# Substitutions at a minibinder interface with the OGFr conserved domain

The surface covered by this minibinder is a group of helices and adjoining loops, where exposed hydrophobic side chains lie among acidic and basic ones. It belongs to an opioid growth factor receptor (OGFr) conserved domain-containing protein from Euteleosteomorpha. All structures and binding effects described here come from computation rather than measurement.

Target sequence: MEEDCVFDYDSTWDTESDGDDPAGESQARRNIRAAKDMQNYRRGYPNLTDDECSEDKMNNLQFYLNKFPSAPDDVYIDSFLKEWKNDYKRLERVHSYIQWLFPLREPGVNYMASELTKKEIEKNVDAKRRLVESYELMLGFYGIRLVNKETGEVMRADNWKERFGNLENMHNNLRITRILKSLGELGFEHYQAPLVRFFLEETLVKKTLSSVKRSVLDYFLFAVLDKQKRQELVRFAYLNFEPKDKFVWCPRKILKQFKKAEKRPDTVGNEDGKDEVCSQGKIPQIYDNANLNC

Starting binder, 83 residues: MISFDELKRLFFDFISDVDYSPLSQLANESLDDDDDVDAFMRLLRRKRAGESFDNLSPRERRVIRKMSRIIARNFPSFREALR

Here is the predicted structure of the unmutated complex.
């Protein structure tokens, strides 16, 4: 049965089969490289040789236990969380810490940081606490506050205006992509959708963070492992994206469903002509000021 | 002001020290021309394969200059190395 395209927003769609509308469209550009990168992440990087249970290179776990320092910075995590918190110039300038705070399995150069697994985080209360504190530290650096540690809900921090200016530097978008990926790999996937929703609102609705808009749509959105949450976020992005004909972040089959759902029945209650009936039931009496005590 | 040969050395040192995925995202989001993205990703793969860069095409030289400006704008450590 062909149900694959209804519930899977992570596949790249076939643009050659749908590219037959030259009159109505400037060429919508699909970022196939971004889609492929994020699909590999969601699938666990299937081309890596994976030793999840055998290799006990626990440097990153020992770092999270405050028993091993980062490299090359030579900083223990408790010292980092205390001394670098609010030191925004240092957080901006130094890049190496992000791999220790938010480890990933990725193809690439050999690094000192080792992998930290979901199973090890689940076993250790102190490691969980430090991961949440690391997340809060980075959110604060970006002008965001974690409102609820259970749900992952976030909101603007008091200093958001100043800190959003920092997100004009592209390397911070790279860090946020890593943070989202790492949260998913370490068992904190419930933090992903609230953060992505925050960025979608700030870029598409409030328009206070336009420098991040491309990364939100190409990368952050597709880091969300929960398929249902990812689908809801794609729909939210579509509903708030302008112009609609340039929206390219879902399969065409799903996009057609979104377009059908936008069609609304007209309210035809006043079509009986110009009669007096329409004038009587429309007064908003609750705004009569004295009705609600009140 | 630095020579192209010195820029080339700093550029290749930098891309050797950064993970593949961040460099891919940076190029993909910073370069307007798909051919420039392809050229950058080819340079990255060749560097990781241990190749020499004694003979660079005009496009490769342009991409190194473009990406170096983008990297300097976004990575203070590279910006400091350019001084």
């Amino acid at each position: 049965m062909e149900e694959d395209c209804v519930f899977d927003y992570d596949s790249t769609w076939d643009t050659e089969s749908d590219g037959d509308d030259p009159a109505g469209e400037s060429q919508a550009r699909r970022n196939i490289r971004a889609a492929k990168d994020m699909q590999n992440y969601r699938r666990g990087y299937p081309n890596l040789t994976d030793d999840e249970c055998s290799e006990d290179k626990m440097n990153n776990l020992q770092f999270y236990l405050n028993k091993f320092p980062s490299a090359p910075d030579d900083v223990y995590i408790d010292s980092f969380l205390k001394e670098w918190k609010n030191d925004y110039k240092r957080l901006e300038r130094v890049h190496s810490y992000i791999q220790w705070l938010f480890p990933l399995r990725e193809p690439g150069v050999n690094y000192m940081a080792s992998e930290l697994t979901k199973k090890e985080i689940e076993k250790n209360v102190d490691a969980k606490r430090r991961l949440v504190e690391s997340y809060e530290l980075m959110l604060g650096f970006y002008g965001i506050r974690l409102v609820n540690k259970e749900t992952g809900e976030v909101m603007r921090a008091d200093n958001w205006k100043e800190r959003f200016g920092n997100l004009e530097n592209m390397h911070n978008n790279l860090r946020i992509t890593r943070i989202l990926k790492s949260l998913g790999e370490l068992g904190f996937e419930h933090y992903q959708a609230p953060l992505v929703r925050f960025f979608l609102e700030e870029t598409l609705v409030k328009k206070t963070l336009s420098s991040v808009k491309r990364s939100v749509l190409d990368y952050f959105l597709f880091a969300v492992l929960d398929k249902q949450k990812r689908q809801e976020l794609v729909r939210f992005a579509y509903l708030n994206f302008e112009p609609k004909d340039k929206f390219v972040w879902c399969p065409r089959k799903i996009l057609k469903q979104f377009k059908k759902a936008e069609k609304r029945p007209d309210t035809v209650g006043n079509e009986d002509g110009k009669d007096e009936v329409c004038s009587q039931g429309k007064i908003p009496q609750i705004y009569d000021n004295a009705n609600l005590n009140c | 002001m630095i020579s192209f040969d010195e820029l080339k050395r700093l550029f290749f040192d930098f891309i050797s020290d950064v993970d593949y995925s961040p460099l891919s995202q940076l190029a993909n989001e910073s370069l307007d021309d798909d051919d420039d993205v392809d050229a950058f990703m080819r340079l990255l793969r060749r560097k990781r394969a241990g190749e020499s860069f004694d003979n660079l095409s005009p496009r490769e030289r342009r991409v190194i200059r473009k990406m170096s400006r983008i990297i300097a704008r976004n990575f203070p450590s590279f910006r400091e190395a350019l001084r």

Each variant is built on the incumbent, the best design so far. Substitutions always refer to the binder.

## Helix 2 and its flanking contacts

N28P, D38T and R73Q are introduced together. N28 in helix 2 hydrogen-bonds to target R214 and Y219, D38 in helix 3 pairs with target R33, and R73 in helix 4 grazes target N169. Per the model, the set probably impairs recognition severely, and the starting design stays. No reliable bound arrangement emerges. Proline may distort helix 2, but its effect is not isolated.

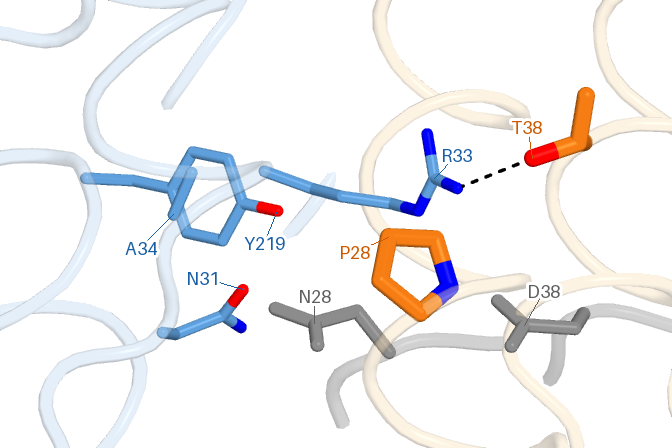
N28P and D38T near target N31, R33, A34 and Y219, with old side chains gray, new ones orange and target residues blue. Throughout, dashed lines are the polar contacts of just the one model drawn; the discussion ignores those that don't recur across predictions.

S21R replaces a helix 2 serine that hydrogen-bonds to target E106 and K181. The predicted verdict is an improved binder, which becomes the incumbent. R21 rests against target E106 and forms a salt bridge with it. This charge pairing plausibly outweighs the hydrogen bonds lost elsewhere, to target D37 and H171.

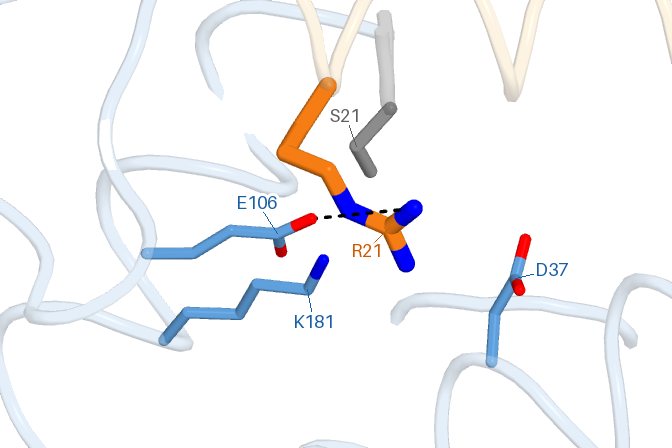
S21R with target D37, E106 and K181.

S16A accompanies E29M. S16 in helix 1 brushes target V109 and N110, while E29 in helix 2 lies against target M170, S215 and Y219, hydrogen-bonding to S215 near the acidic D218. Affinity is estimated to exceed the incumbent's, and both substitutions are kept. A16 remains peripheral, whereas M29 retains the packing and adds target R214, including a backbone hydrogen bond. A neutral, flexible side chain probably suits this partly hydrophobic patch and relieves repulsion from target D218.

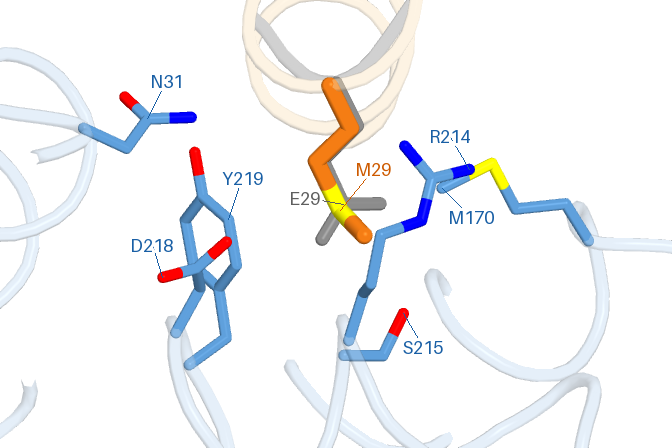
E29M with target M170, R214, S215, D218 and Y219.

The next variant combines Y20F and S24R in helix 2 with R48A in helix 3. Y20 rests on target G108 and V109, S24 skims target D37 and Y219, and R48 skims target E52, P107 and G108. The binder is expected to be better able to bind, and all three carry forward. F20 keeps the ring contacts, A48 meets target V109, and R24 forms salt bridges with target D37 and E106 as binder R21 loses them. Position 24 may be the better approach to this acidic pair, despite target K181 nearby.

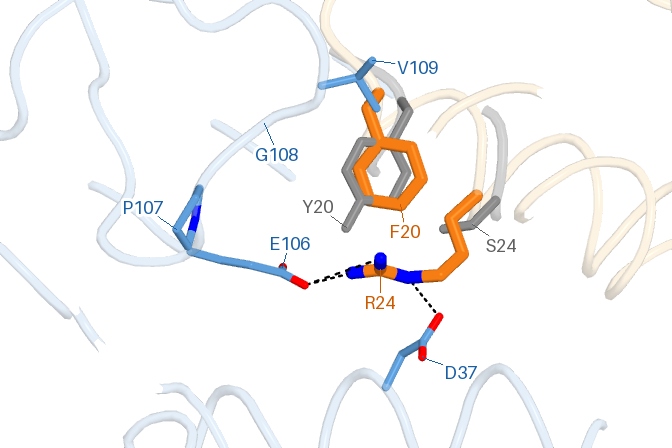
Y20F and S24R with target D37, E106, P107, G108 and V109.

V18L and I71L join the reversion R21S. Loop residue V18 contacts target H95, I71 in helix 4 has no lasting target contact, and R21 lies along target E106 to G108, near R178. Versus the incumbent, the variant is predicted to bind better and is adopted. S21 hydrogen-bonds to target K181, L18 makes only glancing contacts, and L71 stays off the interface. Binder F14 now meets target H95, and binder D17 and D19 hydrogen-bond to target Q99. With R24 serving the acidic pair, R21 may have become a redundant charge close to target R178.

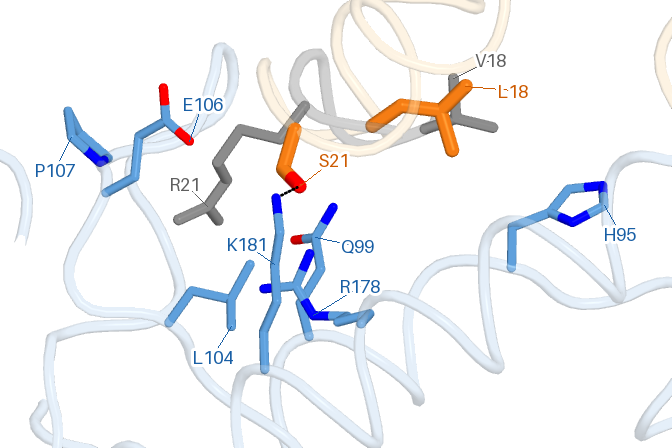
R21S and V18L with target H95, Q99, E106, R178 and K181.

P22T changes a helix 2 residue touching target L174, and N74H changes a helix 4 residue that contacts target M170 and hydrogen-bonds to its backbone. Per the model, the pair probably enhances recognition, and both are retained. Each keeps its packing partner, although H74 lacks the hydrogen bond. Binder L18 settles against target H95, and binder F20 gains a main-chain hydrogen bond with target P107. Removing proline may let the neighboring backbone adjust.

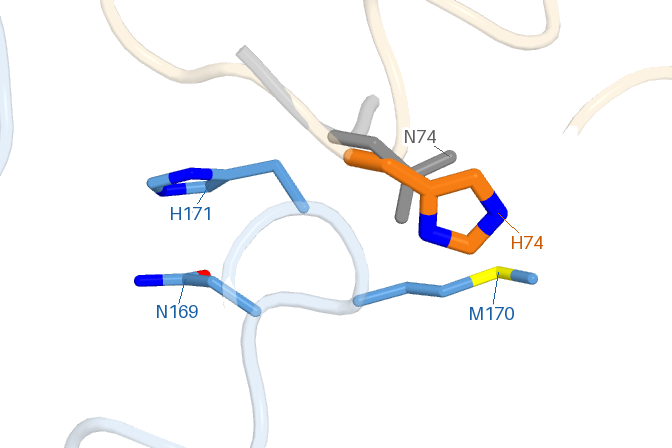
N74H with target N169, M170 and H171.

## Helices 1 and 2 along the target loop

A16E and D17H alter helix 1, where A16 contacts target N110 and D17 makes a backbone hydrogen bond to target Q99. The computed verdict is an equivalent binder, so the incumbent stands. E16 only grazes target V109 and N110. H17 preserves the hydrogen bond, as might be expected of an interaction made through the backbone.

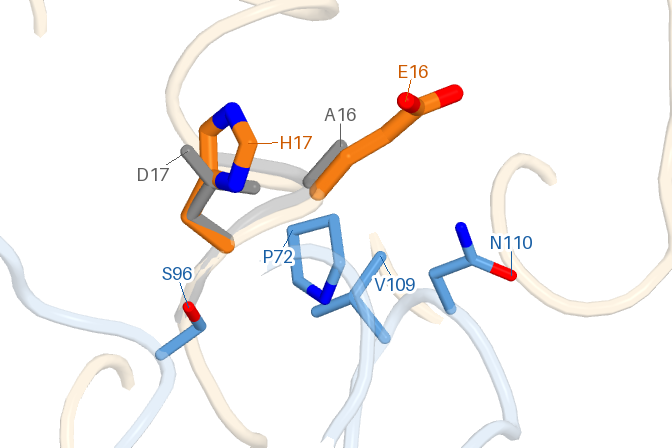
D17H and A16E with target P72, S96, V109 and N110.

L18V, F20G and M29L come together. L18 contacts target H95 and bonds main chain to main chain with target V109, F20 covers target E106 to G108, and M29 occupies the patch around target M170. Estimated affinity falls below the incumbent's, and the variant is dropped. L29 still occupies the patch, but V18 and G20 make no persistent contact. Weaker anchoring on the target loop is the likely cause, since glycine removes the ring and loosens the backbone.

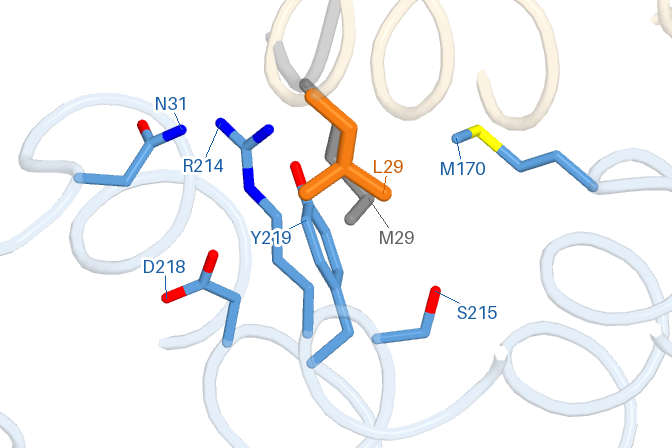
M29L with target M170, R214, S215, D218 and Y219.

S21K, N28Q and K47A follow. S21 hydrogen-bonds to target K181, N28 touches target R33 and bonds to target N31 and Y219, and K47 in helix 3 leans on target V109. The binder is predicted to be far less able to bind, and none is kept. K21 pairs with target E106, Q28 bonds to target D37 and Y219, and A47 still touches target V109. However, binder F14 and L18 lose target H95, and L18 loses its main-chain bond. The longer side chains may gain their contacts by shifting the binder.

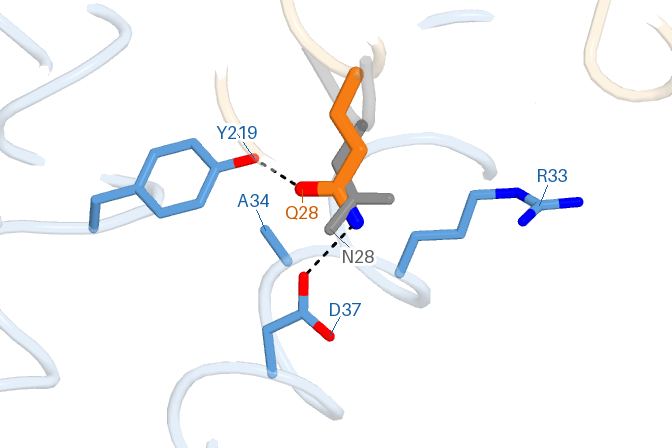
N28Q with target R33, A34, D37 and Y219.

F14N replaces a helix 1 ring resting on target H95, while F20Y adds a hydroxyl to the ring over target E106 to G108. Versus the incumbent, the pair is modelled as binding worse and is set aside. N14 disengages, Y20 contacts target G108 and V109, and the main-chain bonds to target P107 and V109 disappear. Either lost aromatic packing or an altered fit along the loop could be responsible.

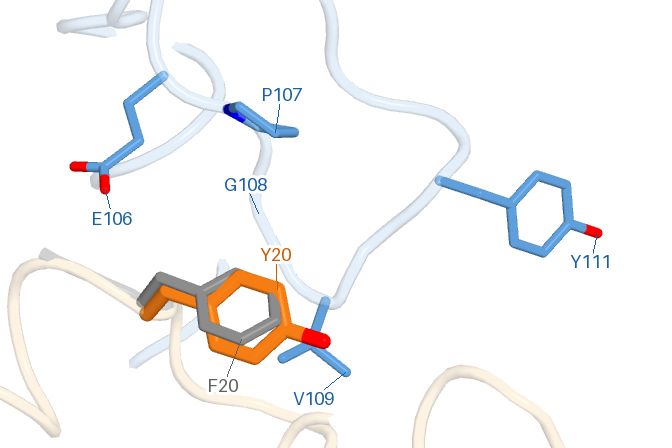
F20Y with target E106, P107, G108, V109 and Y111.

## The middle of helix 2 and the outer contacts

R24K and Q25S are combined with P76R. R24 bridges target D37 and E106, Q25 lies against target L174 and Y219 and hydrogen-bonds to target T177, and P76 in helix 5 touches target N169. Per the model, recognition is probably greatly impaired, and the incumbent remains. K24 keeps the salt bridges, but S25 reaches only target Y219, R76 finds no stable partner, and the main-chain bonds to the target loop are lost. Conserving the charge at 24 appears insufficient to offset these losses.

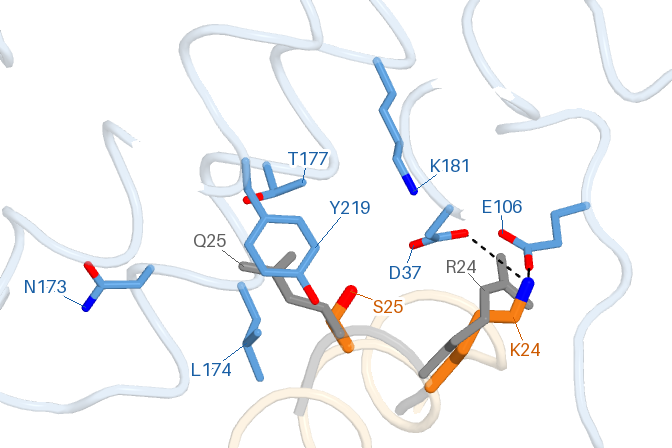
Q25S and R24K with target D37, E106, L174, T177 and Y219.

R24Y and Q25T change the same partners of the target's acidic pair and T177. The predicted verdict is a strongly impaired binder, which is discarded. Y24 touches target D37 without a salt bridge, and T25 contacts target L174 and Y219 but misses T177. Backbone bonds to target Q99, P107 and V109 also go. Lost charge and shorter reach probably both contribute.

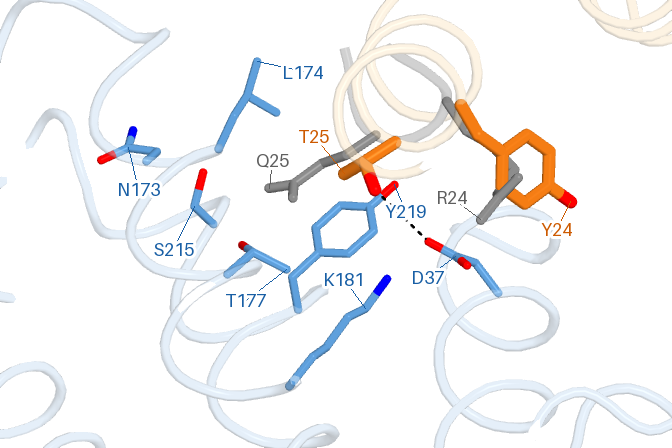
Q25T and R24Y with target D37, L174, T177 and Y219.

D17E and D38N modify the aspartates that engage target Q99 and R33, respectively. Affinity is estimated to be close to that of the incumbent, which is retained. E17 keeps the backbone bond, while N38 loses the salt bridge, suggesting that this ion pair contributes little.

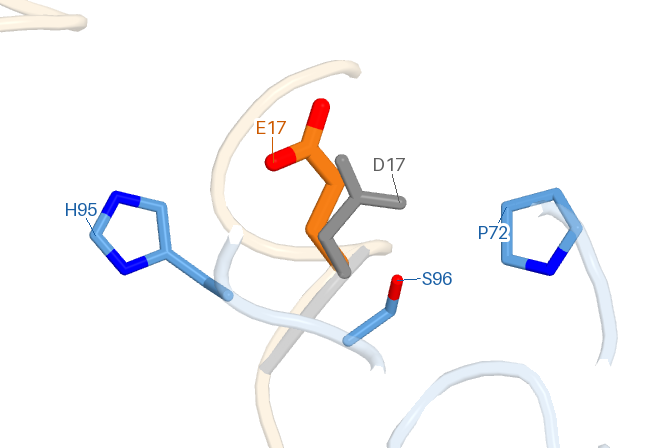
D17E with target P72, H95 and S96.

F75I alone replaces a binder loop residue seated against target H95, H171 and L174. It is expected to leave the binder less able to bind, so F75 stays. I75 reaches only target H171. The smaller, branched side chain apparently cannot span the surface that the ring covers.

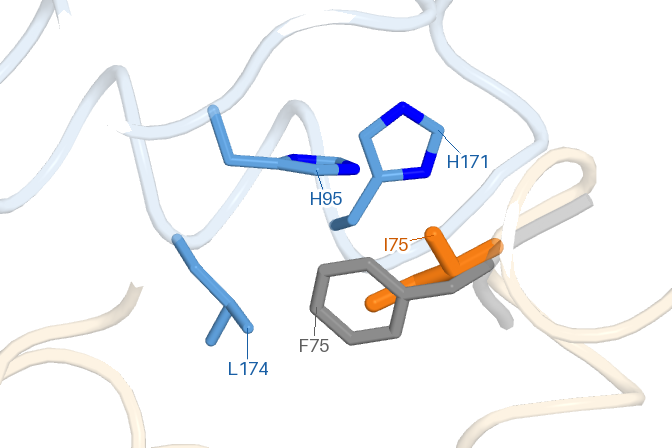
F75I with target H95, H171 and L174.

L23M and R24M are next combined with F75I. L23 in helix 2 brushes target V109, R24 holds the target's acidic pair, and F75 spans target H95, H171 and L174. Versus the incumbent, predicted binding is far worse, and the set is rejected. M23 has no lasting contact, M24 lies against target R33 with no salt bridges, and I75 again meets only target H171. Losing the charge at 24 plausibly explains the larger decline than with F75I alone.

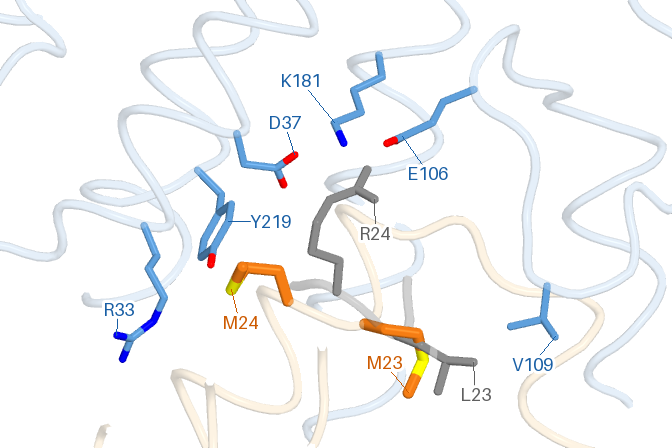
R24M and L23M with target R33, D37, E106 and V109.

Q25M replaces the hydrogen-bond partner of target T177, and D34Q replaces a helix 3 residue that skims target R33. Per the model, the pair probably impairs recognition severely, and neither is kept. M25 contacts target N173, L174, T177 and Y219 without the hydrogen bond, while Q34 bonds to target R33. The main-chain bonds to target P107 and V109 vanish. Packing alone seems a poor replacement for the amide at 25, although D34Q may share responsibility.

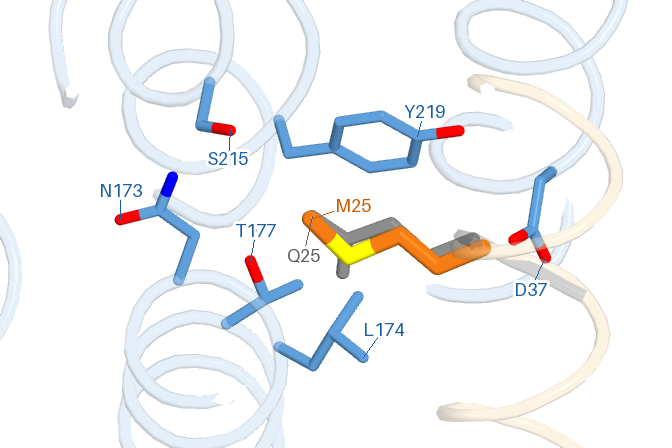
Q25M with target N173, L174, T177 and Y219.

## The interface as a whole

The best design carries S16A, V18L, Y20F, P22T, S24R, E29M, R48A, I71L and N74H. It is predicted to bind far better than the starting design, with a confidently modelled interface.

Final sequence: MISFDELKRLFFDFIADLDFSTLRQLANMSLDDDDDVDAFMRLLRRKAAGESFDNLSPRERRVIRKMSRILARHFPSFREALR

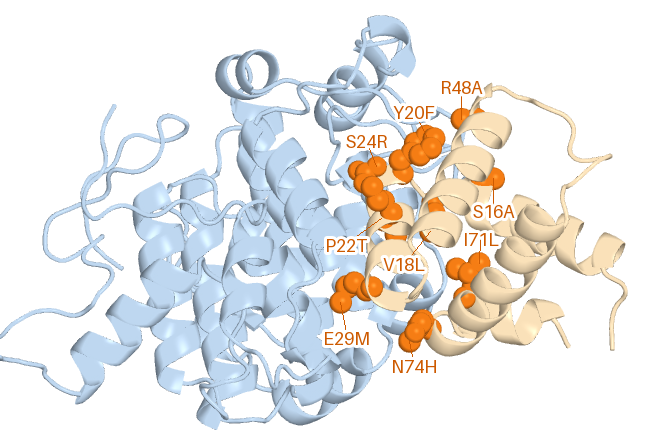
The final complex, with the target pale blue, the binder pale orange and side chains that differ from the start as orange spheres.

The predictions favor an interface carried by binder helix 2, with arginine at 24 for target D37 and E106, glutamine at 25 for target T177, and a neutral, hydrophobic side chain such as methionine at 29, near target D218. Binder T22 and L26 cover target L174. On the flanks, the predictions favor leucine at 18 and phenylalanine at 20, whose backbones bond to the target loop, and phenylalanine at 75 and perhaps 14 against target H95. Most of these preferences are inferred from combined substitutions, although the one at 75 is tested alone.

Binder positions 16, 17 and 38 appear tolerant. The predictions argue against removing the charge at 24, shortening or removing the amide side chain at 25, and giving up the rings at 20 and 75. More tentatively, they favor asparagine over proline or glutamine at 28, and serine at 21 once R24 is present. New side-chain contacts bring no predicted benefit in variants that also lose the main-chain bonds to target P107 or V109.